# Redesigning a nanobody against a helix-turn-helix protein

The target was a helix-turn-helix domain-containing protein from Eubacteriales, and the sequence used may be just one domain of it. The binder was a 126-residue nanobody.

Target sequence: MSAHELVKRIRLSLGLSQMAFAQQMHVSFSTISRWENGHAQPNRLAIITLIDLCQKEQTCLELLPDLQVLSGNKSILS

Starting nanobody: QVQLQESGGGLVAAGGSLRLSCAASGNINDLLIIGWYRQAPGKERELVASITILGRTNYADSVKGRFTISRDNAKNTVYLAMASLKPEDTAVYYCAASDDIRGLIYPGNPRYYQYWGQGTQVTVSS

The two are predicted to dock like this:
Amino acid sequence: MSAHELVKRIRLSLGLSQMAFAQQMHVSFSTISRWENGHAQPNRLAIITLIDLCQKEQTCLELLPDLQVLSGNKSILS
Amino acid sequence: QVQLQESGGGLVAAGGSLRLSCAASGNINDLLIIGWYRQAPGKERELVASITILGRTNYADSVKGRFTISRDNAKNTVYLAMASLKPEDTAVYYCAASDDIRGLIYPGNPRYYQYWGQGTQVTVSS
């Protein structure tokens, strides 16, 4: 699953708007928008935060392996 | 390389309290999850409590409301405060930590913890 699909699926499963999701992720709204349209990728801390949100809310637990793969396969882009 | 050292174990009467400490040789902010495991004679090692790098705690059902995990980053130490102790809490308690995301995903699987203390004995007398 691509990074932008995974992030958007997690947000929608949490029932959050992009603004509310940004607040929970401690990032800007524009960062969430760029992640979900594929113009940026979440860094390692963001992936850890996504895992934490899924576990806290006990939802999207089936997506945690995809988040683990994303953390290990992250491209070396500046 | 992280080294973990437990302290604070001992003999205590039922209903009593103990506080275990886990001192780390490296910066605990390099670890994604730190947990306390315990192993009673004839039983498998089980996760008792964990705390993640983001501060979220988790507890085994058998200790909820009685045990509290916390960390002090300035002292590079994780604590397990144990109250209302019961004889069934008698075990060797191990501090364990992971720098692997799989430790965050599967905190109850000891295979994903790379760093272990030597253990401290807690004995609760009736």
């Amino acid at each position: 699953m691509s990074a932008h699909e995974l992030v958007k699926r997690i947000r929608l499963s949490l029932g959050l708007s992009q603004m509310a999701f940004a607040q929970q992720m401690h990032v800007s709204f524009s960062t969430i928008s760029r992640w979900e349209n594929g113009h940026a990728q979440p860094n390692r801390l963001a992936i850890i935060t996504l895992i934490d949100l899924c576990q806290k809310e006990q939802t999207c637990l089936e997506l945690l392996p995809d988040l683990q793969v994303l953390s290990g396969n992250k491209s070396i882009l500046s | 390389q992280v080294q973990l050292q437990e302290s604070g174990g001992g003999l205590v009467a039922a209903g009593g309290s103990l506080r275990l400490s886990c001192a780390a040789s490296g910066n605990i902010n390099d670890l994604l999850i730190i947990g306390w495991y315990r192993q009673a004679p004839g039983k498998e090692r089980e996760l008792v409590a964990s705390i993640t790098i983001l501060g979220r705690t988790n507890y085994a059902d058998s200790v909820k409301g009685r045990f509290t995990i916390s960390r002090d980053n300035a002292k590079n130490t994780v604590y397990l405060a144990m109250a209302s102790l019961k004889p069934e809490d008698t075990a060797v308690y191990y501090c364990a930590a992971s720098d692997d995301i799989r430790g965050l995903i599967y905190p109850g699987n000891p295979r994903y913890y790379q760093y272990w203390g030597q253990g401290t004995q807690v004995t609760v007398s009736s």

The site was a largely helical surface that combined the hydrophobic I48, I51 and L64 with the polar or charged T49, D52, Q55, K56 and Q68. The starting nanobody reached it through two loops, with L54 and R56 in CDR2 and I101, R102, L104 and I105 in CDR3. Residues are numbered sequentially along each chain, without an antibody numbering scheme, and every change was made in the nanobody.

All structures and effects on binding described here came from computer prediction, not from laboratory measurement. Each round modified the running best and was judged against it.

## Round 1: I105V

I105 in CDR3 rested against the target's I51, L64 and Q68, and its backbone hydrogen-bonded to Q55. In the I105V mutant, predicted binding was greatly diminished, so the starting design remained the running best.

Valine, one carbon smaller, still reached I51 and L64 but lost both Q68 and the bond to Q55. Since valine has the same backbone groups as isoleucine, the missing bond suggested that the loop had settled differently in this design.

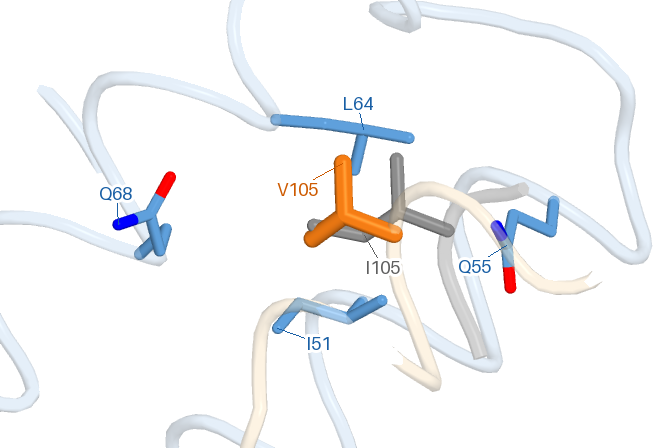
I105V beside the target's I51, Q55, L64 and Q68, with the old side chain in gray, the new one in orange and target residues in blue. The close-ups each come from a single predicted structure, whose polar contacts are dashed; some don't hold up in repeat predictions, and the text doesn't count them.

## Round 2: R56G

R56 in CDR2 formed a salt bridge with the target's D52, hydrogen-bonded to Q55 and lay against K56. R56G was expected to weaken the complex severely and was dropped.

With no side chain, glycine only grazed D52. The nanobody's T52 gained a hydrogen bond and close contact with that aspartate, but this apparently could not replace the arginine's interactions.

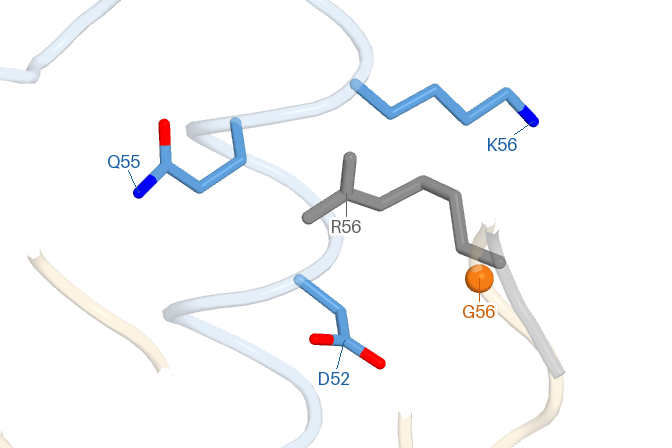
R56G with the target's D52, Q55 and K56.

## Round 3: L32E and I53V

L32 in CDR1 brushed the target's R44 and I48, while I53 in CDR2 brushed only I48. Together, L32E and I53V greatly weakened predicted binding, and neither was kept.

The variant had no reliable docked position, so its contacts could not be read. Placing a charge near the hydrophobic I48 may have been costly, but the effects of the two changes could not be separated.

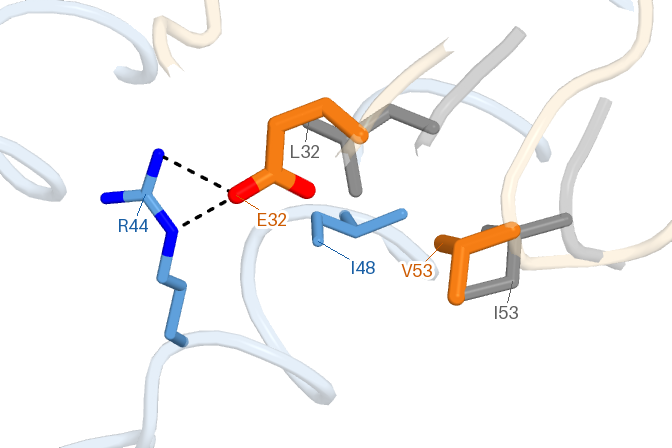
L32E and I53V with the target's R44 and I48.

## Round 4: R56T and R102V

R56 engaged the target's D52, Q55 and K56, and R102 in CDR3 leaned on Q68. The mutant carrying R56T and R102V looked like an improvement in the prediction and became the running best.

T56 hydrogen-bonded to the target's D52 and stayed against K56, while V102 met I76. Elsewhere, the nanobody's T52 bonded to D52, its D100 bonded to N73, and its L32 settled onto I48 as L54 left that residue. The smaller side chains may have let the loops seat better while keeping a polar partner for D52, though this round could credit neither change alone.

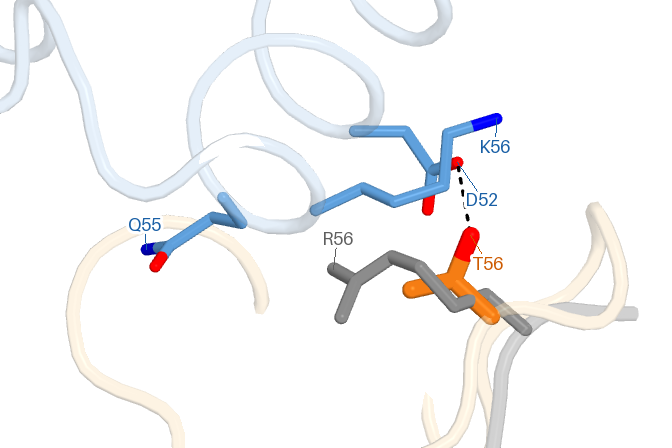
R56T with the target's D52, Q55 and K56.

## Round 5: T56H

The nanobody's T56 hydrogen-bonded to the target's D52 and touched K56. With T56H, modelled binding fell sharply, and threonine stayed.

Histidine touched both residues but made no hydrogen bond, and the nanobody's Y112 lost contact with the target's I76. The ring can donate hydrogen bonds, but it was probably poorly placed to offer one to D52.

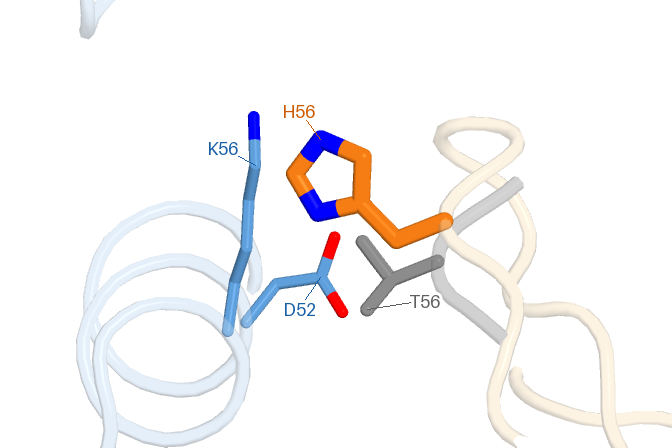
T56H with the target's D52 and K56.

## Round 6: I105V

I105 still contacted the target's I51, L64 and Q68, with its backbone bonded to Q55. I105V, now made alongside T56 and V102, was expected to strengthen the complex, and it joined the running best.

This time valine kept the backbone bond and touched I51, L64 and P65. The nanobody's V102 took up Q68 and its P107 met Q55, although Y112 left I76. The contrast with round 1 suggested that valine suited this spot when the surrounding design let the loop hold on to Q55. The same change could thus have opposite effects in different backgrounds.

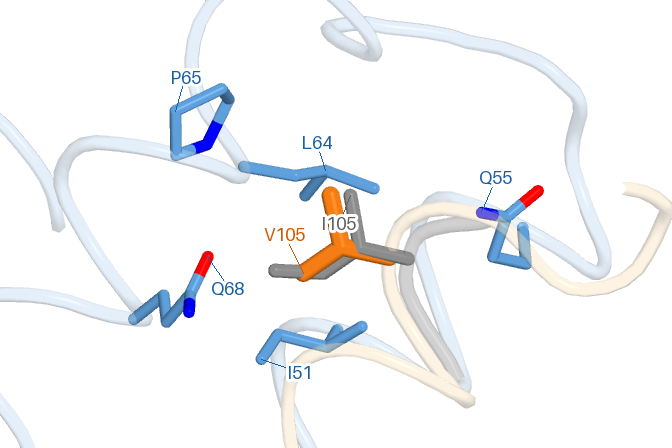
I105V with the target's I51, Q55, L64, P65 and Q68.

## Round 7: L32T

L32 in CDR1 now sat against the target's I48. L32T weakened predicted binding and was set aside.

Threonine made no lasting contact with the target, although the nanobody's L54 returned to I48. The shorter, more polar side chain probably covered this hydrophobic spot less well than leucine had.

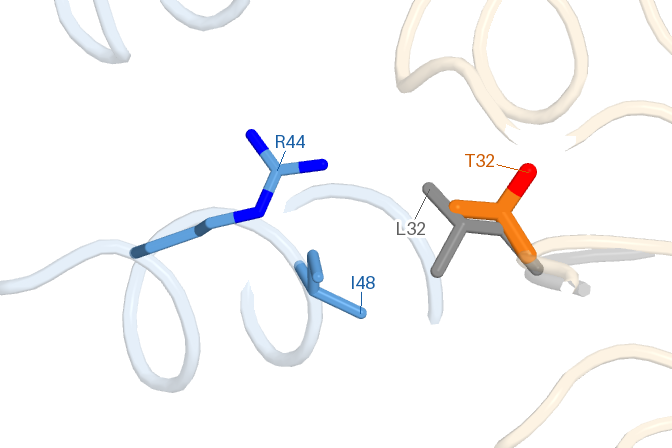
L32T with the target's R44 and I48.

## Round 8: D99N

D99 in CDR3 made only glancing contact with the target's R44. D99N looked like a wash in the prediction, so the running best kept its aspartate.

Asparagine grazed R44 in the same way. Removing the negative charge mattered little, which suggested that the aspartate had not been an important partner for that arginine.

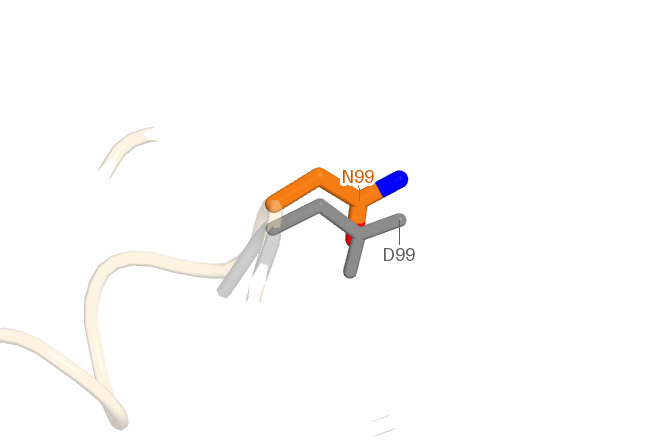
D99N, with no target residue near enough to be drawn.

## Round 9: L54D and Y106K

L54 in CDR2 lay against the target's T49 and D52, and Y106 in CDR3 skimmed Q55 and P65. The mutant with L54D and Y106K had much poorer predicted binding and was discarded.

No dependable arrangement of the complex emerged. An aspartate beside the target's D52 could have caused repulsion, but the lysine might also have disturbed CDR3, and neither change was tried alone.

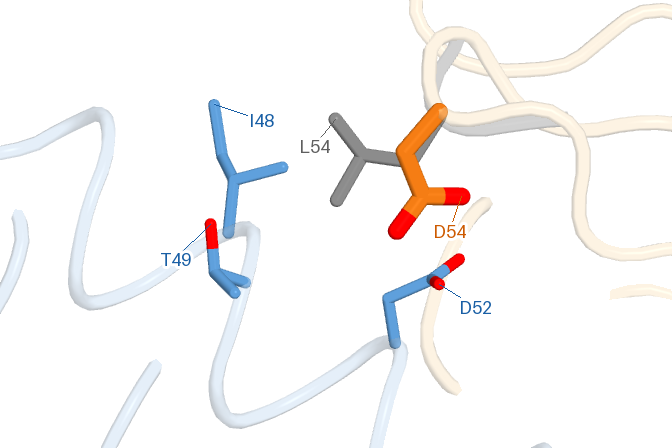
L54D with the target's I48, T49 and D52, the variant having been laid onto the earlier design's pose.

## Round 10: T52M

The nanobody's T52, in CDR2, hydrogen-bonded to the target's D52. T52M was expected to make the complex stronger and was carried forward.

Methionine gave up that bond and lay against the target's Q55. The nanobody's T56 also met Q55 and its L54 regained I48, while V105 lost I51. The long, flexible side chain probably improved the fit around Q55, and the lost bond may have been affordable because T56 still supplied one to D52.

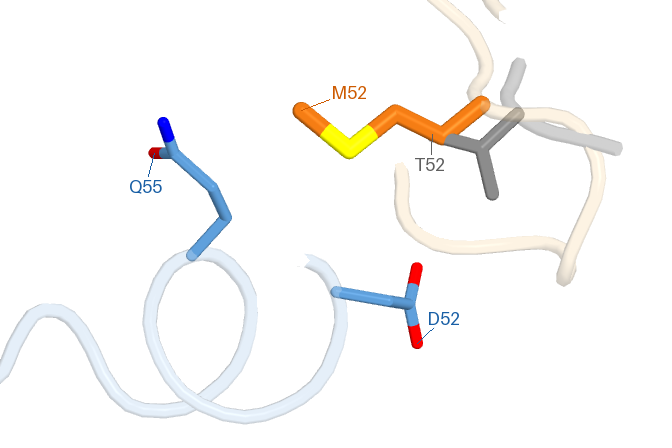
T52M with the target's D52 and Q55.

## Round 11: P107L

P107 in CDR3 rested on the target's Q55. P107L reduced computed binding, so proline was retained.

Leucine still touched Q55, but the nanobody's T56 no longer did, and its M52 gained contacts with the target's I51 and D52. Proline restricts the backbone and may have helped shape the loop, though the contacts alone did not settle the cause.

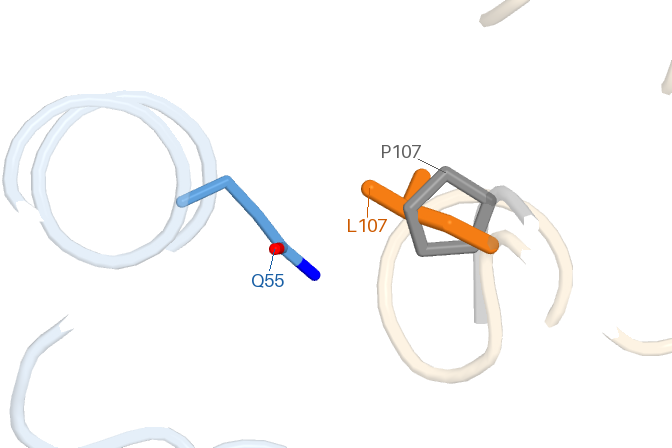
P107L with the target's Q55.

## Round 12: T56R

T56 hydrogen-bonded to the target's D52 and contacted Q55 and K56. T56R, which restored the starting residue, looked like a step backward in the prediction and was not adopted.

Arginine recovered its salt bridge to D52 and hydrogen bond to Q55, and the nanobody's D100 bonded to N73. However, M52 shifted from Q55 to D52, and V105 lost both P65 and its backbone bond to Q55. The long side chain seemed to make its own interactions at its neighbours' expense.

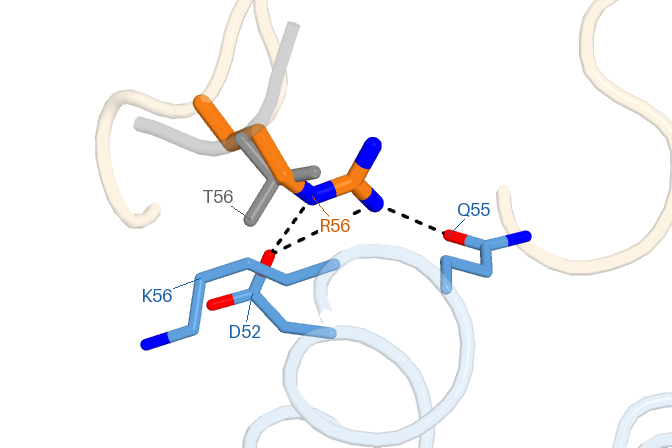
T56R with the target's D52, Q55 and K56.

## Round 13: D100E

D100 in CDR3 had no persistent target contact in the running best. The D100E mutant left predicted binding about the same and was not taken up.

Glutamate, with the same charge and one more carbon, found no stable partner either. The position appeared to contribute little to this interface.

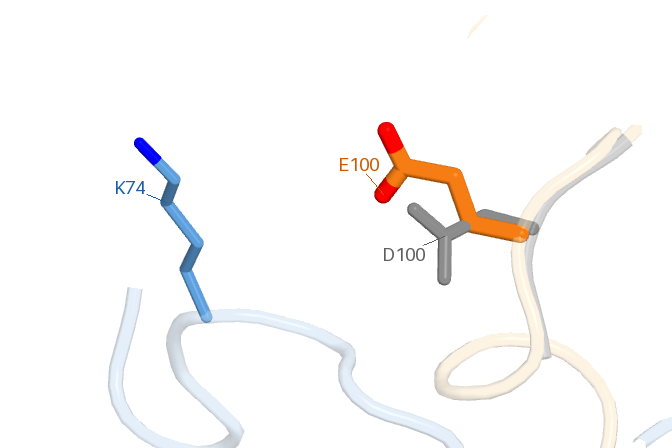
D100E with the target's K74.

## Round 14: T56N and V102T

T56 bonded to the target's D52 and touched Q55 and K56, while V102 lay on Q68. T56N and V102T together were expected to weaken the complex greatly, and both were dropped.

N56 kept only its contact with K56, while T102 hydrogen-bonded to Q68 and touched I76. The nanobody's L54 lost I48, although M52, D100 and Y112 gained contacts. Losing the bond to D52 was a plausible cause, as in round 5, but the second change prevented a firm attribution.

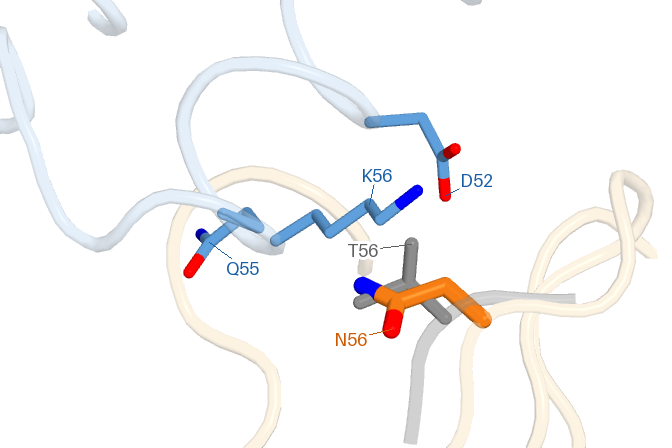
T56N with the target's D52, Q55 and K56.

## Round 15: T56Y

The running best still had T56 bonded to the target's D52 and nestled against Q55 and K56. T56Y weakened modelled binding by a wide margin and was rejected.

Tyrosine touched only K56. The nanobody's L54 again left I48, and new contacts from M52, D100 and Y112 did not compensate. The large ring probably held its hydroxyl in the wrong place to serve D52.

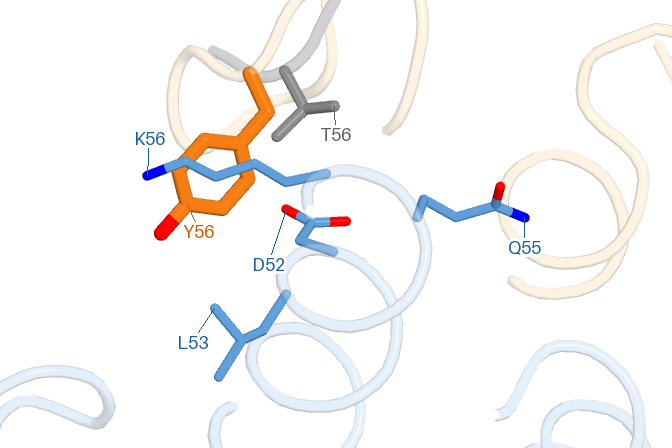
T56Y with the target's D52, L53, Q55 and K56.

## Round 16: T56V

T56 offered a hydroxyl to the target's D52 while contacting Q55 and K56. T56V, which replaced that hydroxyl with a methyl group, looked like a big step backward in the prediction, and threonine remained.

Valine touched all three residues but could not form the side-chain hydrogen bond. The nanobody's M52 met D52, and L54 gained a backbone bond to it while losing I48. Because valine and threonine have nearly the same shape, this was the clearest sign that the hydroxyl itself mattered.

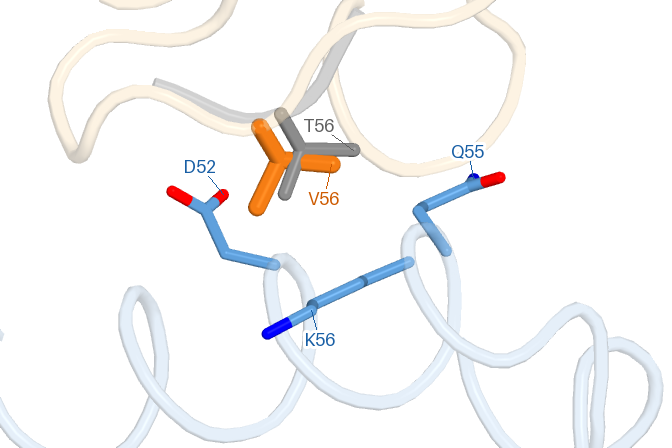
T56V with the target's D52, Q55 and K56.

## Round 17: V102I

V102 in CDR3 leaned against the target's Q68. With V102I, predicted binding was essentially preserved, and the running best kept valine.

Isoleucine made the same contact, so its extra carbon appeared to be tolerated without adding anything useful.

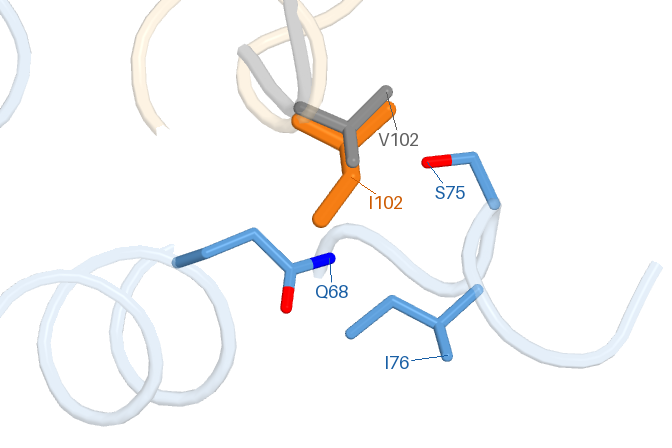
V102I with the target's Q68, S75 and I76.

## The resulting design

The best design overall came from round 10 and carried T52M, R56T, R102V and I105V. It was predicted to bind far better than the starting nanobody, and its interface was modelled with confidence.

Final nanobody: QVQLQESGGGLVAAGGSLRLSCAASGNINDLLIIGWYRQAPGKERELVASIMILGTTNYADSVKGRFTISRDNAKNTVYLAMASLKPEDTAVYYCAASDDIVGLVYPGNPRYYQYWGQGTQVTVSS

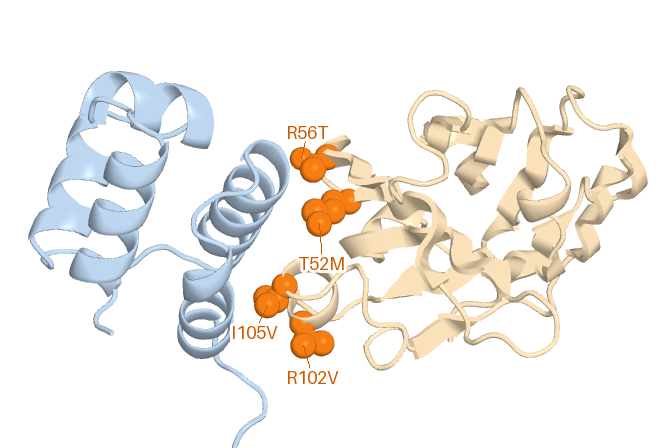
The whole final complex, with the target in pale blue, the nanobody in pale orange and the side chains that differ from the start as orange spheres.

## What this target wants from a binder

The predictions favored a compact hydrogen-bond donor at nanobody position 56, facing the target's D52. Threonine did best. Arginine also bonded to D52 but fared worse in the later design, and every variant lacking a bond from this position to D52 fared far worse, whether it carried glycine, histidine, tyrosine, valine or asparagine (the last tried only with a second change).

They also favored enclosing the target's Q55, with M52, T56 and P107 against it and the backbones of L104 and V105 bonded to it. Valine at 105, beside the target's L64 and P65, helped only in the design where its backbone bond survived.

Hydrophobic side chains covered the target's I48, namely the nanobody's L32, L54, I101 and L104, although the last two were never varied. At nanobody position 102, valine and isoleucine served about equally against Q68, and conservative changes at 99 and 100 made little difference.

The predictions argued against threonine at 32, leucine at 107 and changes that cost the bonds to the target's D52 or Q55. They also cautioned against acidic residues at 32 or 54, though that evidence came only from paired changes.